# Nanobody variants against a Caudoviricetes virion structural protein

The target was a virion structural protein from unclassified Caudoviricetes, or possibly one domain of it.

Target sequence: MLSFDNGVGTEFIALNRLPEYMRTDYESSKFSNAVRDGTIACEYGHPKLTGNAETDYKRATSINCNNGAALVIGIDPVHEKAKLIGFNVYIRPFGPFHDRIHAMIKKGIPMRLGVRGLKNADGILKEIITFDILSD

Starting nanobody: QVQLQESGGGLVQAGGSLRLSCAASGSDERFLVMGWYRQAPGKQREFVAISLGKNTFQAGSVKGRFTISRDNAKNTVYLQMNSLEPEDTAVYYCNVITVQGAYWGQGTQVTVSA

The predicted pose of the binder on its target:
């Protein structure tokens, strides 16, 4: 669950929700570089699938800021007794859903990050595209 | 301590053009995302355009008429507004996101007369 403090949302994401390269090469990874470059935006909700594999792949692997809700501003490792257990992901609201996110915070409506990524044929997560903001 | 200086608003006839500027200064913070929002009287603030990395995104209501651009050397974002309509009348706000904060300009009035 996202916890908001001073305009920053934070959520812990366990290693088993992330690709293996986040375990050893996270600082030099393409995803970490994209976060530092300010190009990883969260959308409001996961992309809706059409049932067409090519269309769905193109949609799922892109970020559409017309559905944008926040920017990922940081991703930091978390260790427990010197063992990497996961990452804290930090976001700031922005985009078309900026005011809606702030209204939800003010009303105490819970939100969470859903990992959006690419799995190989064996179902193993190989890449992260972004984190989407999910409301239940 | 980021300061945003908006400029370029004013009164224009329908069909005309304006270029808004927002210059960010006062800190060595890296400006990750820059964008424009607007608020007409009695309406909720709405998204207009965002510059995110090498990509830009515009609201459907302004697509084809408004163009966002960014000059990273000057830490400045622009909104070129063409084919202006009376419905574009609003206060336009610059928004900037950094790791350290989220910043809003004070707003600049755009008024489009028939």
């Amino acid at each position: 669950m996202l916890s908001f403090d001073n305009g920053v949302g934070t959520e812990f994401i366990a290693l088993n929700r992330l690709p293996e390269y986040m375990r050893t090469d996270y600082e030099s990874s393409k995803f970490s570089n994209a976060v530092r470059d300010g190009t990883i935006a969260c959308e409001y909700g996961h992309p809706k699938l059409t049932g067409n594999a090519e269309t769905d792949y193109k949609r799922a692997t892109s970020i559409n800021c017309n559905n944008g809700a926040a920017l990922v501003i940081g991703i930091d490792p978390v260790h427990e007794k010197a063992k990497l257990i996961g990452f804290n992901v930090y976001i700031r609201p922005f985009g078309p859903f900026h005011d809606r996110i702030h209204a939800m915070i003010k009303k105490g409506i819970p939100m969470r990050l859903g990992v959006r990524g690419l799995k190989n044929a064996d179902g193993i997560l190989k890449e992260i595209i972004t984190f989407d903001i999910l409301s239940d | 301590q980021v300061q945003l200086q908006e400029s370029g608003g004013g009164l224009v006839q329908a069909g005309g053009s304006l270029r808004l500027s927002c210059a960010a200064s006062g800190s060595d913070e890296r400006f990750l995302v820059m964008g424009w929002y607007r608020q007409a009287p009695g309406k909720q603030r709405e998204f207009v355009a965002i510059s995110l990395g090498k990509n830009t995104f515009q609201a459907g209501s302004v697509k084809g008429r408004f163009t966002i651009s960014r000059d990273n050397a000057k830490n400045t974002v622009y909104l070129q507004m063409n084919s202006l309509e009376p419905e574009d009348t609003a206060v336009y706000y610059c928004n900037v996101i950094t790791v350290q904060g989220a910043y809003w300009g004070q707003g600049t009035q755009v008024t489009v007369s028939a």

All structures and binding effects described here, however plausible, were predicted rather than measured.

## CDR3 and the patch around target Arg92 and His98

The first variant made the change Ile97→Tyr in CDR3 of the starting nanobody, the initial template. The isoleucine had rested against target Leu71, Arg92 and Phe94. The variant ranked far worse. It could not be placed reliably on the target, perhaps because the larger, more rigid ring was hard to accommodate without disturbing its neighbours.

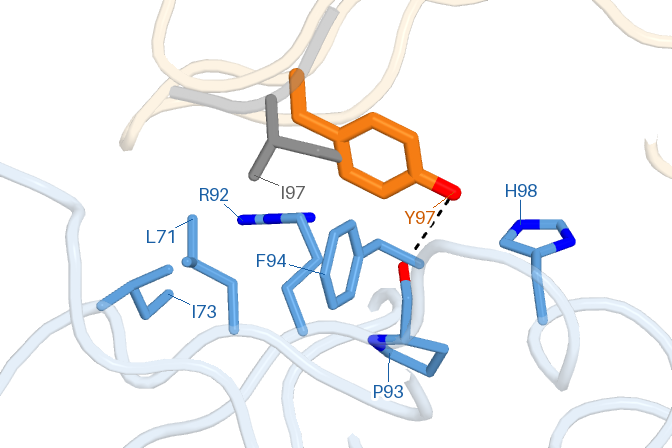
Ile97→Tyr, with the old side chain in gray, the new one in orange, and target residues including Leu71, Arg92 and Phe94 in blue. Each close-up shows one of several predicted models, with close polar atoms joined by dashes; the text goes by what most predictions agree on, which may be fewer bonds.

Gln100→Asp + Ala102→Asp altered a CDR3 glutamine that hydrogen-bonded to target Arg92 through its backbone and an alanine that only grazed that arginine. The pair gave a predicted gain and became the template. Asp100 kept the backbone bond, while Asp102 lay against target His98 and hydrogen-bonded to it. That new polar contact was the likeliest benefit, although neither change was tested alone.

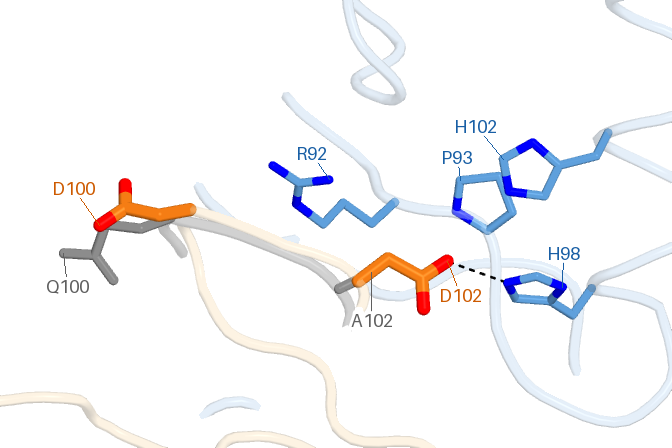
Gln100→Asp + Ala102→Asp beside target Arg92, Pro93, His98 and His102.

Next came Phe57→His + Asp102→Trp. Phe57, in CDR2, had touched target Cys65, and Asp102 had held target His98. This variant came out far behind in the prediction, and no dependable complex emerged. Replacing the small hydrogen-bond acceptor with a bulky indole may have been responsible, but so may the more polar ring at position 57.

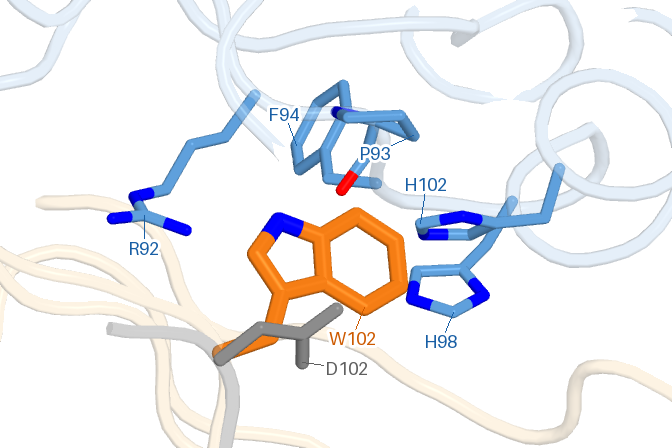
Asp102→Trp, laid onto the template's pose, near target Arg92, Phe94, His98 and His102.

## CDR2 and the CDR3 backbone

Ile50→Asp put a carboxylate where a CDR2 isoleucine had leaned on target Phe94. The ranking was essentially unchanged, and the template was kept. Asp50 still met Phe94 and added a hydrogen bond to the backbone of target Gly95. The bond may have roughly repaid the cost of moving a charge out of water.

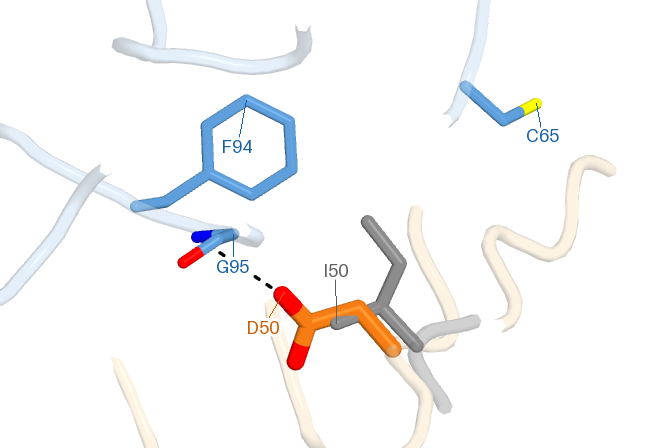
Ile50→Asp with target Cys65, Phe94 and Gly95.

In Phe57→Leu + Thr98→Val, the outgoing phenylalanine had contacted target Cys65, and the CDR3 threonine had made a backbone hydrogen bond to target Arg92. A large predicted loss followed. Leu57 reached target Cys65, Asn66 and Pro96, but Val98 lost the bond and only skimmed Arg92. Valine has threonine's shape without its hydroxyl, so the hydroxyl may have helped position the loop, though a cost from Leu57 could not be excluded.

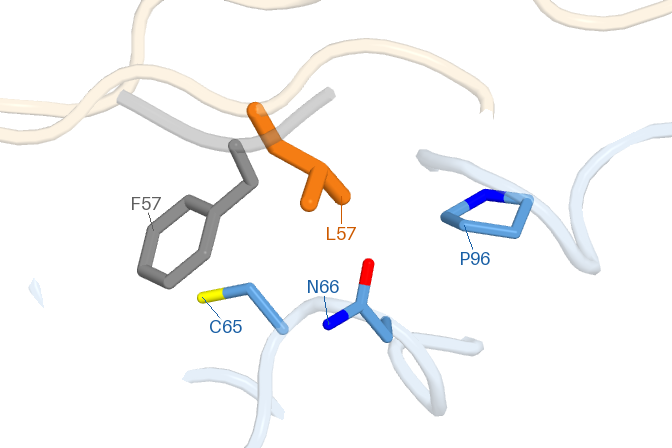
Phe57→Leu among target Cys65, Asn66 and Pro96.

Leu52→His + Gly101→Glu replaced a CDR2 leucine lying against target Thr39 and Phe94, and a CDR3 glycine at the fringe of target Arg92. The result was far inferior by the score, and its position on the target was uncertain. The histidine ring may have fitted poorly, or the loop may have needed glycine's backbone freedom.

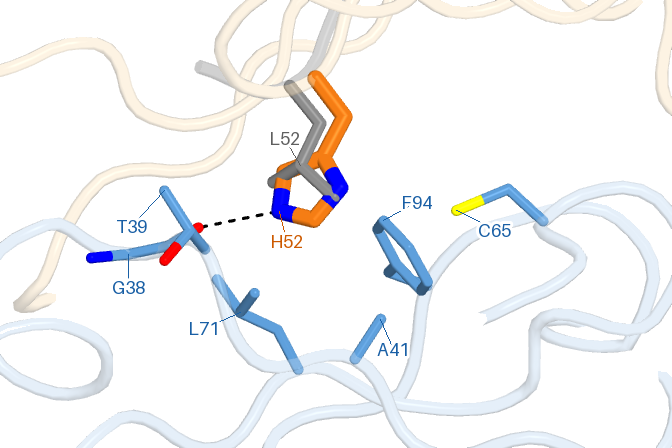
Leu52→His near target Gly38, Thr39, Leu71 and Phe94.

Thr98→Ile + Gly101→Arg involved the threonine whose backbone bonded to target Arg92 and the glycine that brushed it. The variant ranked far worse and yielded no trustworthy binding geometry. A reshaped CDR3 was one possible cause, and repulsion between the new arginine and Arg92 was another.

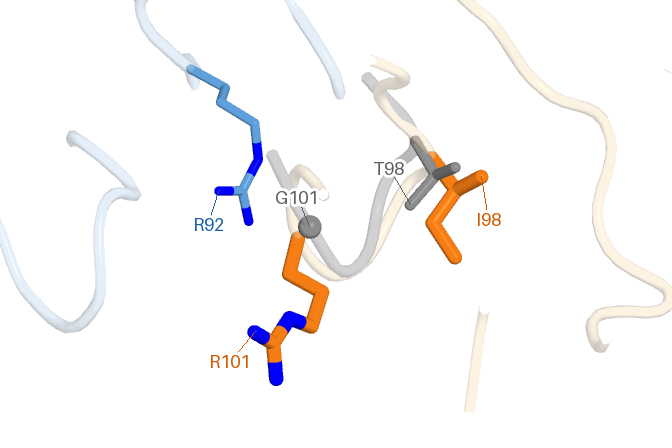
Thr98→Ile + Gly101→Arg alongside target Arg92.

## CDR1 and the surface around target Leu71

Val33→Ala + Asp100→Gln trimmed a CDR1 valine that touched target Leu71 and Phe94, and restored glutamine where the aspartate's backbone had bonded to target Arg92. The variant came out ahead in the prediction and was adopted as the template. Ala33 retained only Phe94, and Gln100 kept the backbone bond. Elsewhere, binder Leu52 reached target Leu71 and binder Val99 reached target Ile73. The smaller side chain may have let the loops settle closer, but removing the charge at position 100 could also have helped.

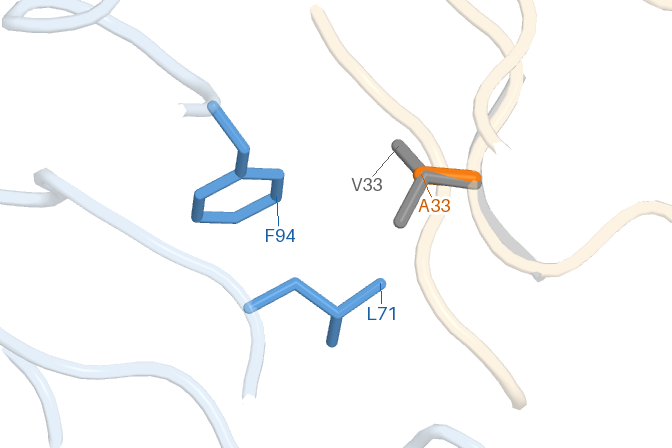
Val33→Ala with target Leu71 and Phe94.

On this template, Leu32→Phe + Gly101→Arg enlarged a CDR1 leucine resting on target Leu71 and the glycine marginally in contact with target Arg92. The predicted loss was large. Phe32 spread across target Gly38, Leu71 and Ile73, Arg101 found no firm partner, and binder Val99 lost Ile73. Suspicion fell on Arg101, since the earlier variants lacking this glycine had also fared badly, but the contacts did not settle the matter.

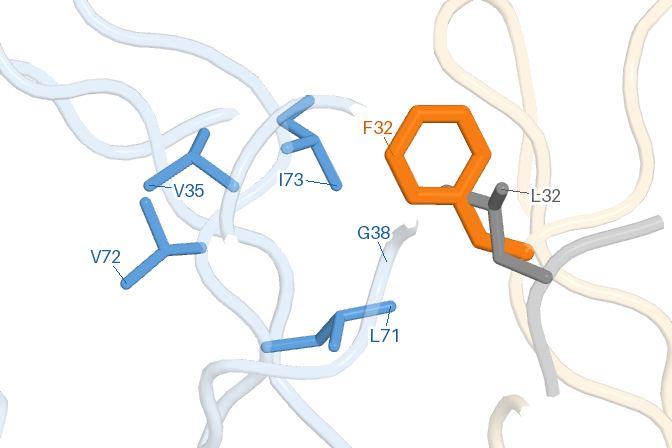
Leu32→Phe beside target Val35, Gly38, Leu71 and Ile73.

Arg30→Tyr + Gln100→Asp followed. In CDR1, Arg30 had hydrogen-bonded to the backbone of target Arg36 and Asp37, while Gln100 made its backbone bond to target Arg92. The variant was inferior by the score. Asp100 preserved its bond, but Tyr30 scarcely reached either of the arginine's partners. Losing the guanidinium's hydrogen bonds was a plausible cause, though the aspartate may have contributed.

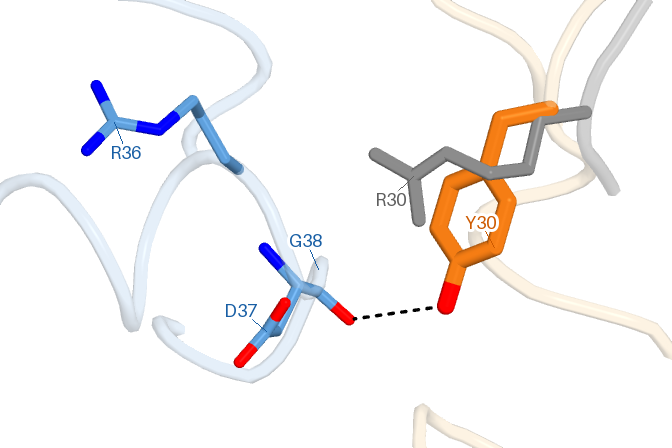
Arg30→Tyr near target Arg36, Asp37 and Gly38.

Leu32→Phe + Phe57→Val exchanged the leucine on target Leu71 and the phenylalanine on target Ile63 and Cys65. It finished about level with the template and was not carried forward. Phe32 covered target Asp37, Gly38 and Leu71, Val57 met target Cys65 and Asn66, and binder Arg30 gained a salt bridge to Asp37. Phenylalanine thus seemed tolerable at position 32, which strengthened the case against Arg101, unless the two changes here had offset each other.

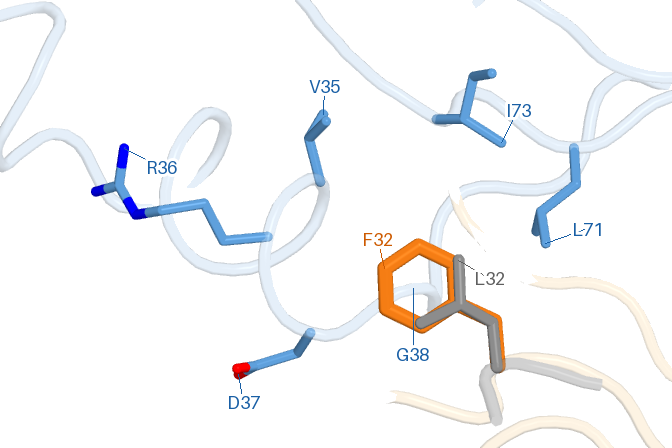
Leu32→Phe with target Asp37, Gly38, Leu71 and Ile73.

## CDR3 and CDR2 around target Phe94

Ile97→Tyr was tried again on the current template, where the isoleucine contacted target Arg92 and Phe94. Once more it ranked far worse, with no credible placement. The same result in two backgrounds suggested that this site suited a compact aliphatic side chain better than a phenol ring.

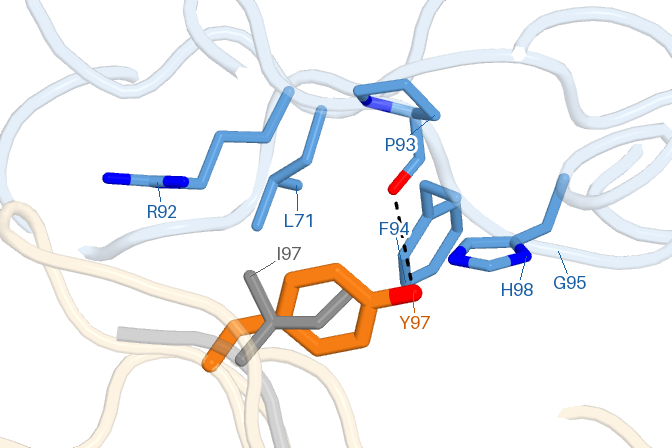
Ile97→Tyr among target Leu71, Arg92, Phe94 and His98.

Lys54→Ala shortened a CDR2 lysine that had no consistent partner on the target. The prediction hardly moved, and the template kept its lysine. Alanine found no partner either, so the position probably contributed little in this background.

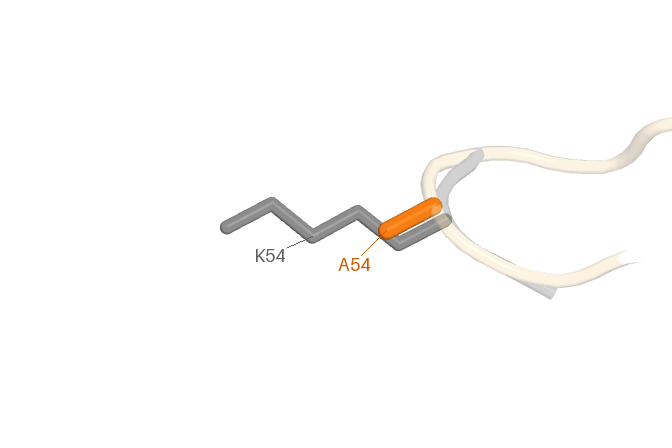
Lys54→Ala, with no target residue close enough to be drawn.

Ile97→Tyr + Thr98→Phe placed aromatic rings at the isoleucine touching target Arg92 and Phe94 and at the threonine backbone-bonded to Arg92. The pair came out far behind in the prediction. This time Tyr97 was modelled against target Leu71, Arg92 and Phe94, with a hydrogen bond to the backbone of target Pro93. However, Phe98 made no lasting contact, and binder Tyr37, Leu52 and Val99 lost target His98, Leu71 and Ile73, respectively. The rings apparently fitted only at the expense of the surrounding interface.

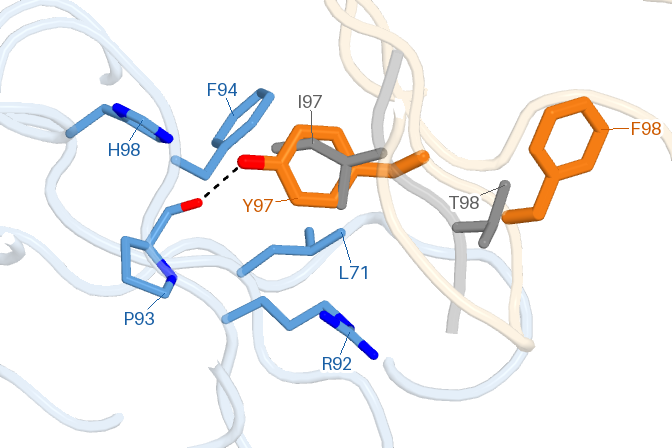
Ile97→Tyr + Thr98→Phe near target Leu71, Arg92, Pro93 and Phe94.

Leu52→Asn swapped the CDR2 leucine on target Leu71 and Phe94 for an amide of similar size. Superior by the score, it became the template. Asn52 stayed against Leu71 and hydrogen-bonded to the backbone of target Gly38. Binder Arg30 also gained a salt bridge to target Asp37, while binder Lys54 and Phe57 reached target Thr39 and Gly68, respectively. The compact amide probably satisfied a backbone group that leucine could not, and may have drawn its neighbours closer.

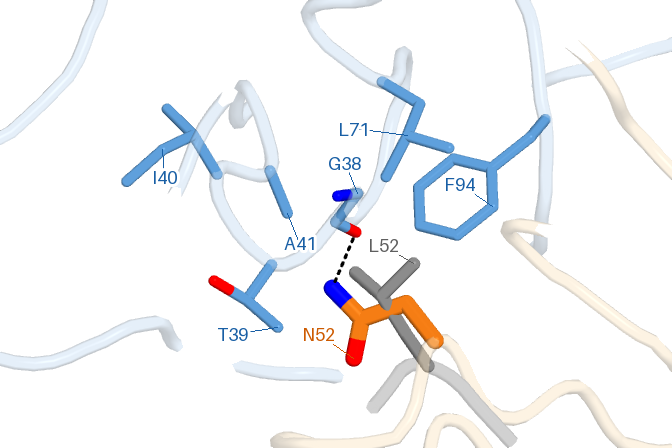
Leu52→Asn beside target Gly38, Thr39, Leu71 and Phe94.

Phe57→Ile + Gly101→Tyr replaced a ring that now spanned target Ile63, Cys65, Gly68, Phe94 and Pro96, along with the glycine grazing target Arg92. It produced a large predicted loss. Ile57 no longer reached Ile63 or Gly68, Tyr101 only brushed target Asn6 and Arg92, and binder Asn52 lost target Leu71. Both the smaller footprint and the missing glycine may have mattered.

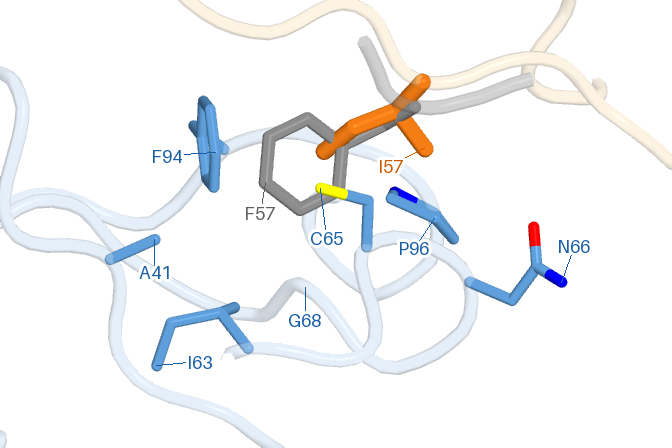
Phe57→Ile among target Ile63, Cys65, Gly68, Phe94 and Pro96.

## The whole interface

The best design carried Val33→Ala + Leu52→Asn + Ala102→Asp. It ranked far better than the starting nanobody, and its interface was predicted with confidence.

Final nanobody: QVQLQESGGGLVQAGGSLRLSCAASGSDERFLAMGWYRQAPGKQREFVAISNGKNTFQAGSVKGRFTISRDNAKNTVYLQMNSLEPEDTAVYYCNVITVQGDYWGQGTQVTVSA

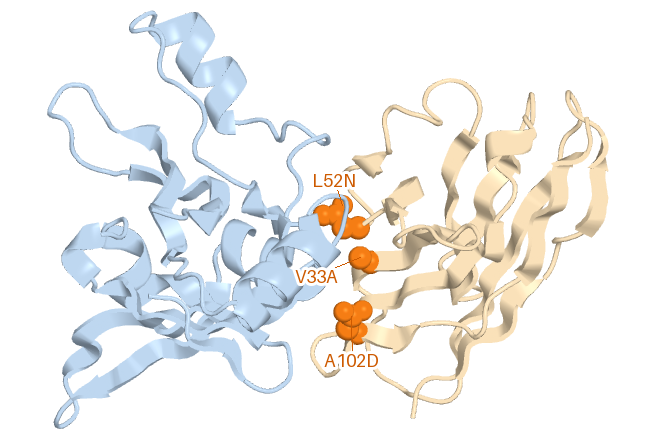
The final complex, with the target in pale blue, the binder in pale orange, and the side chains that differ from the start as orange spheres.

The predictions favored a largely nonpolar cover over target Leu71, Phe94 and Pro96, supplied by binder Leu32, a small Ala33, Phe47, Ile50 and Phe57, although aspartate was tolerated at position 50. Around it they favored polar side chains with definite partners: binder Arg30 for target Arg36 and Asp37, Asn52 for the target Gly38 backbone, and Asp102 for target His98. Of the retained changes, only Asn52 was tested alone. The unvaried framework also took part, with Tyr37 and Trp104 against target His98 and Arg45 forming a salt bridge to target Asp99.

In CDR3, the predictions favored keeping Ile97, Thr98 and Gly101, with the backbone of binder residues 98 to 100 bonded to target Arg92. Tyrosine at position 97 was the clearest thing to avoid. Every variant that replaced Thr98 or Gly101 also ranked far worse, though always with a second change present. Overall, the predictions favored small, well-placed polar groups and an undisturbed CDR3 backbone over added bulk.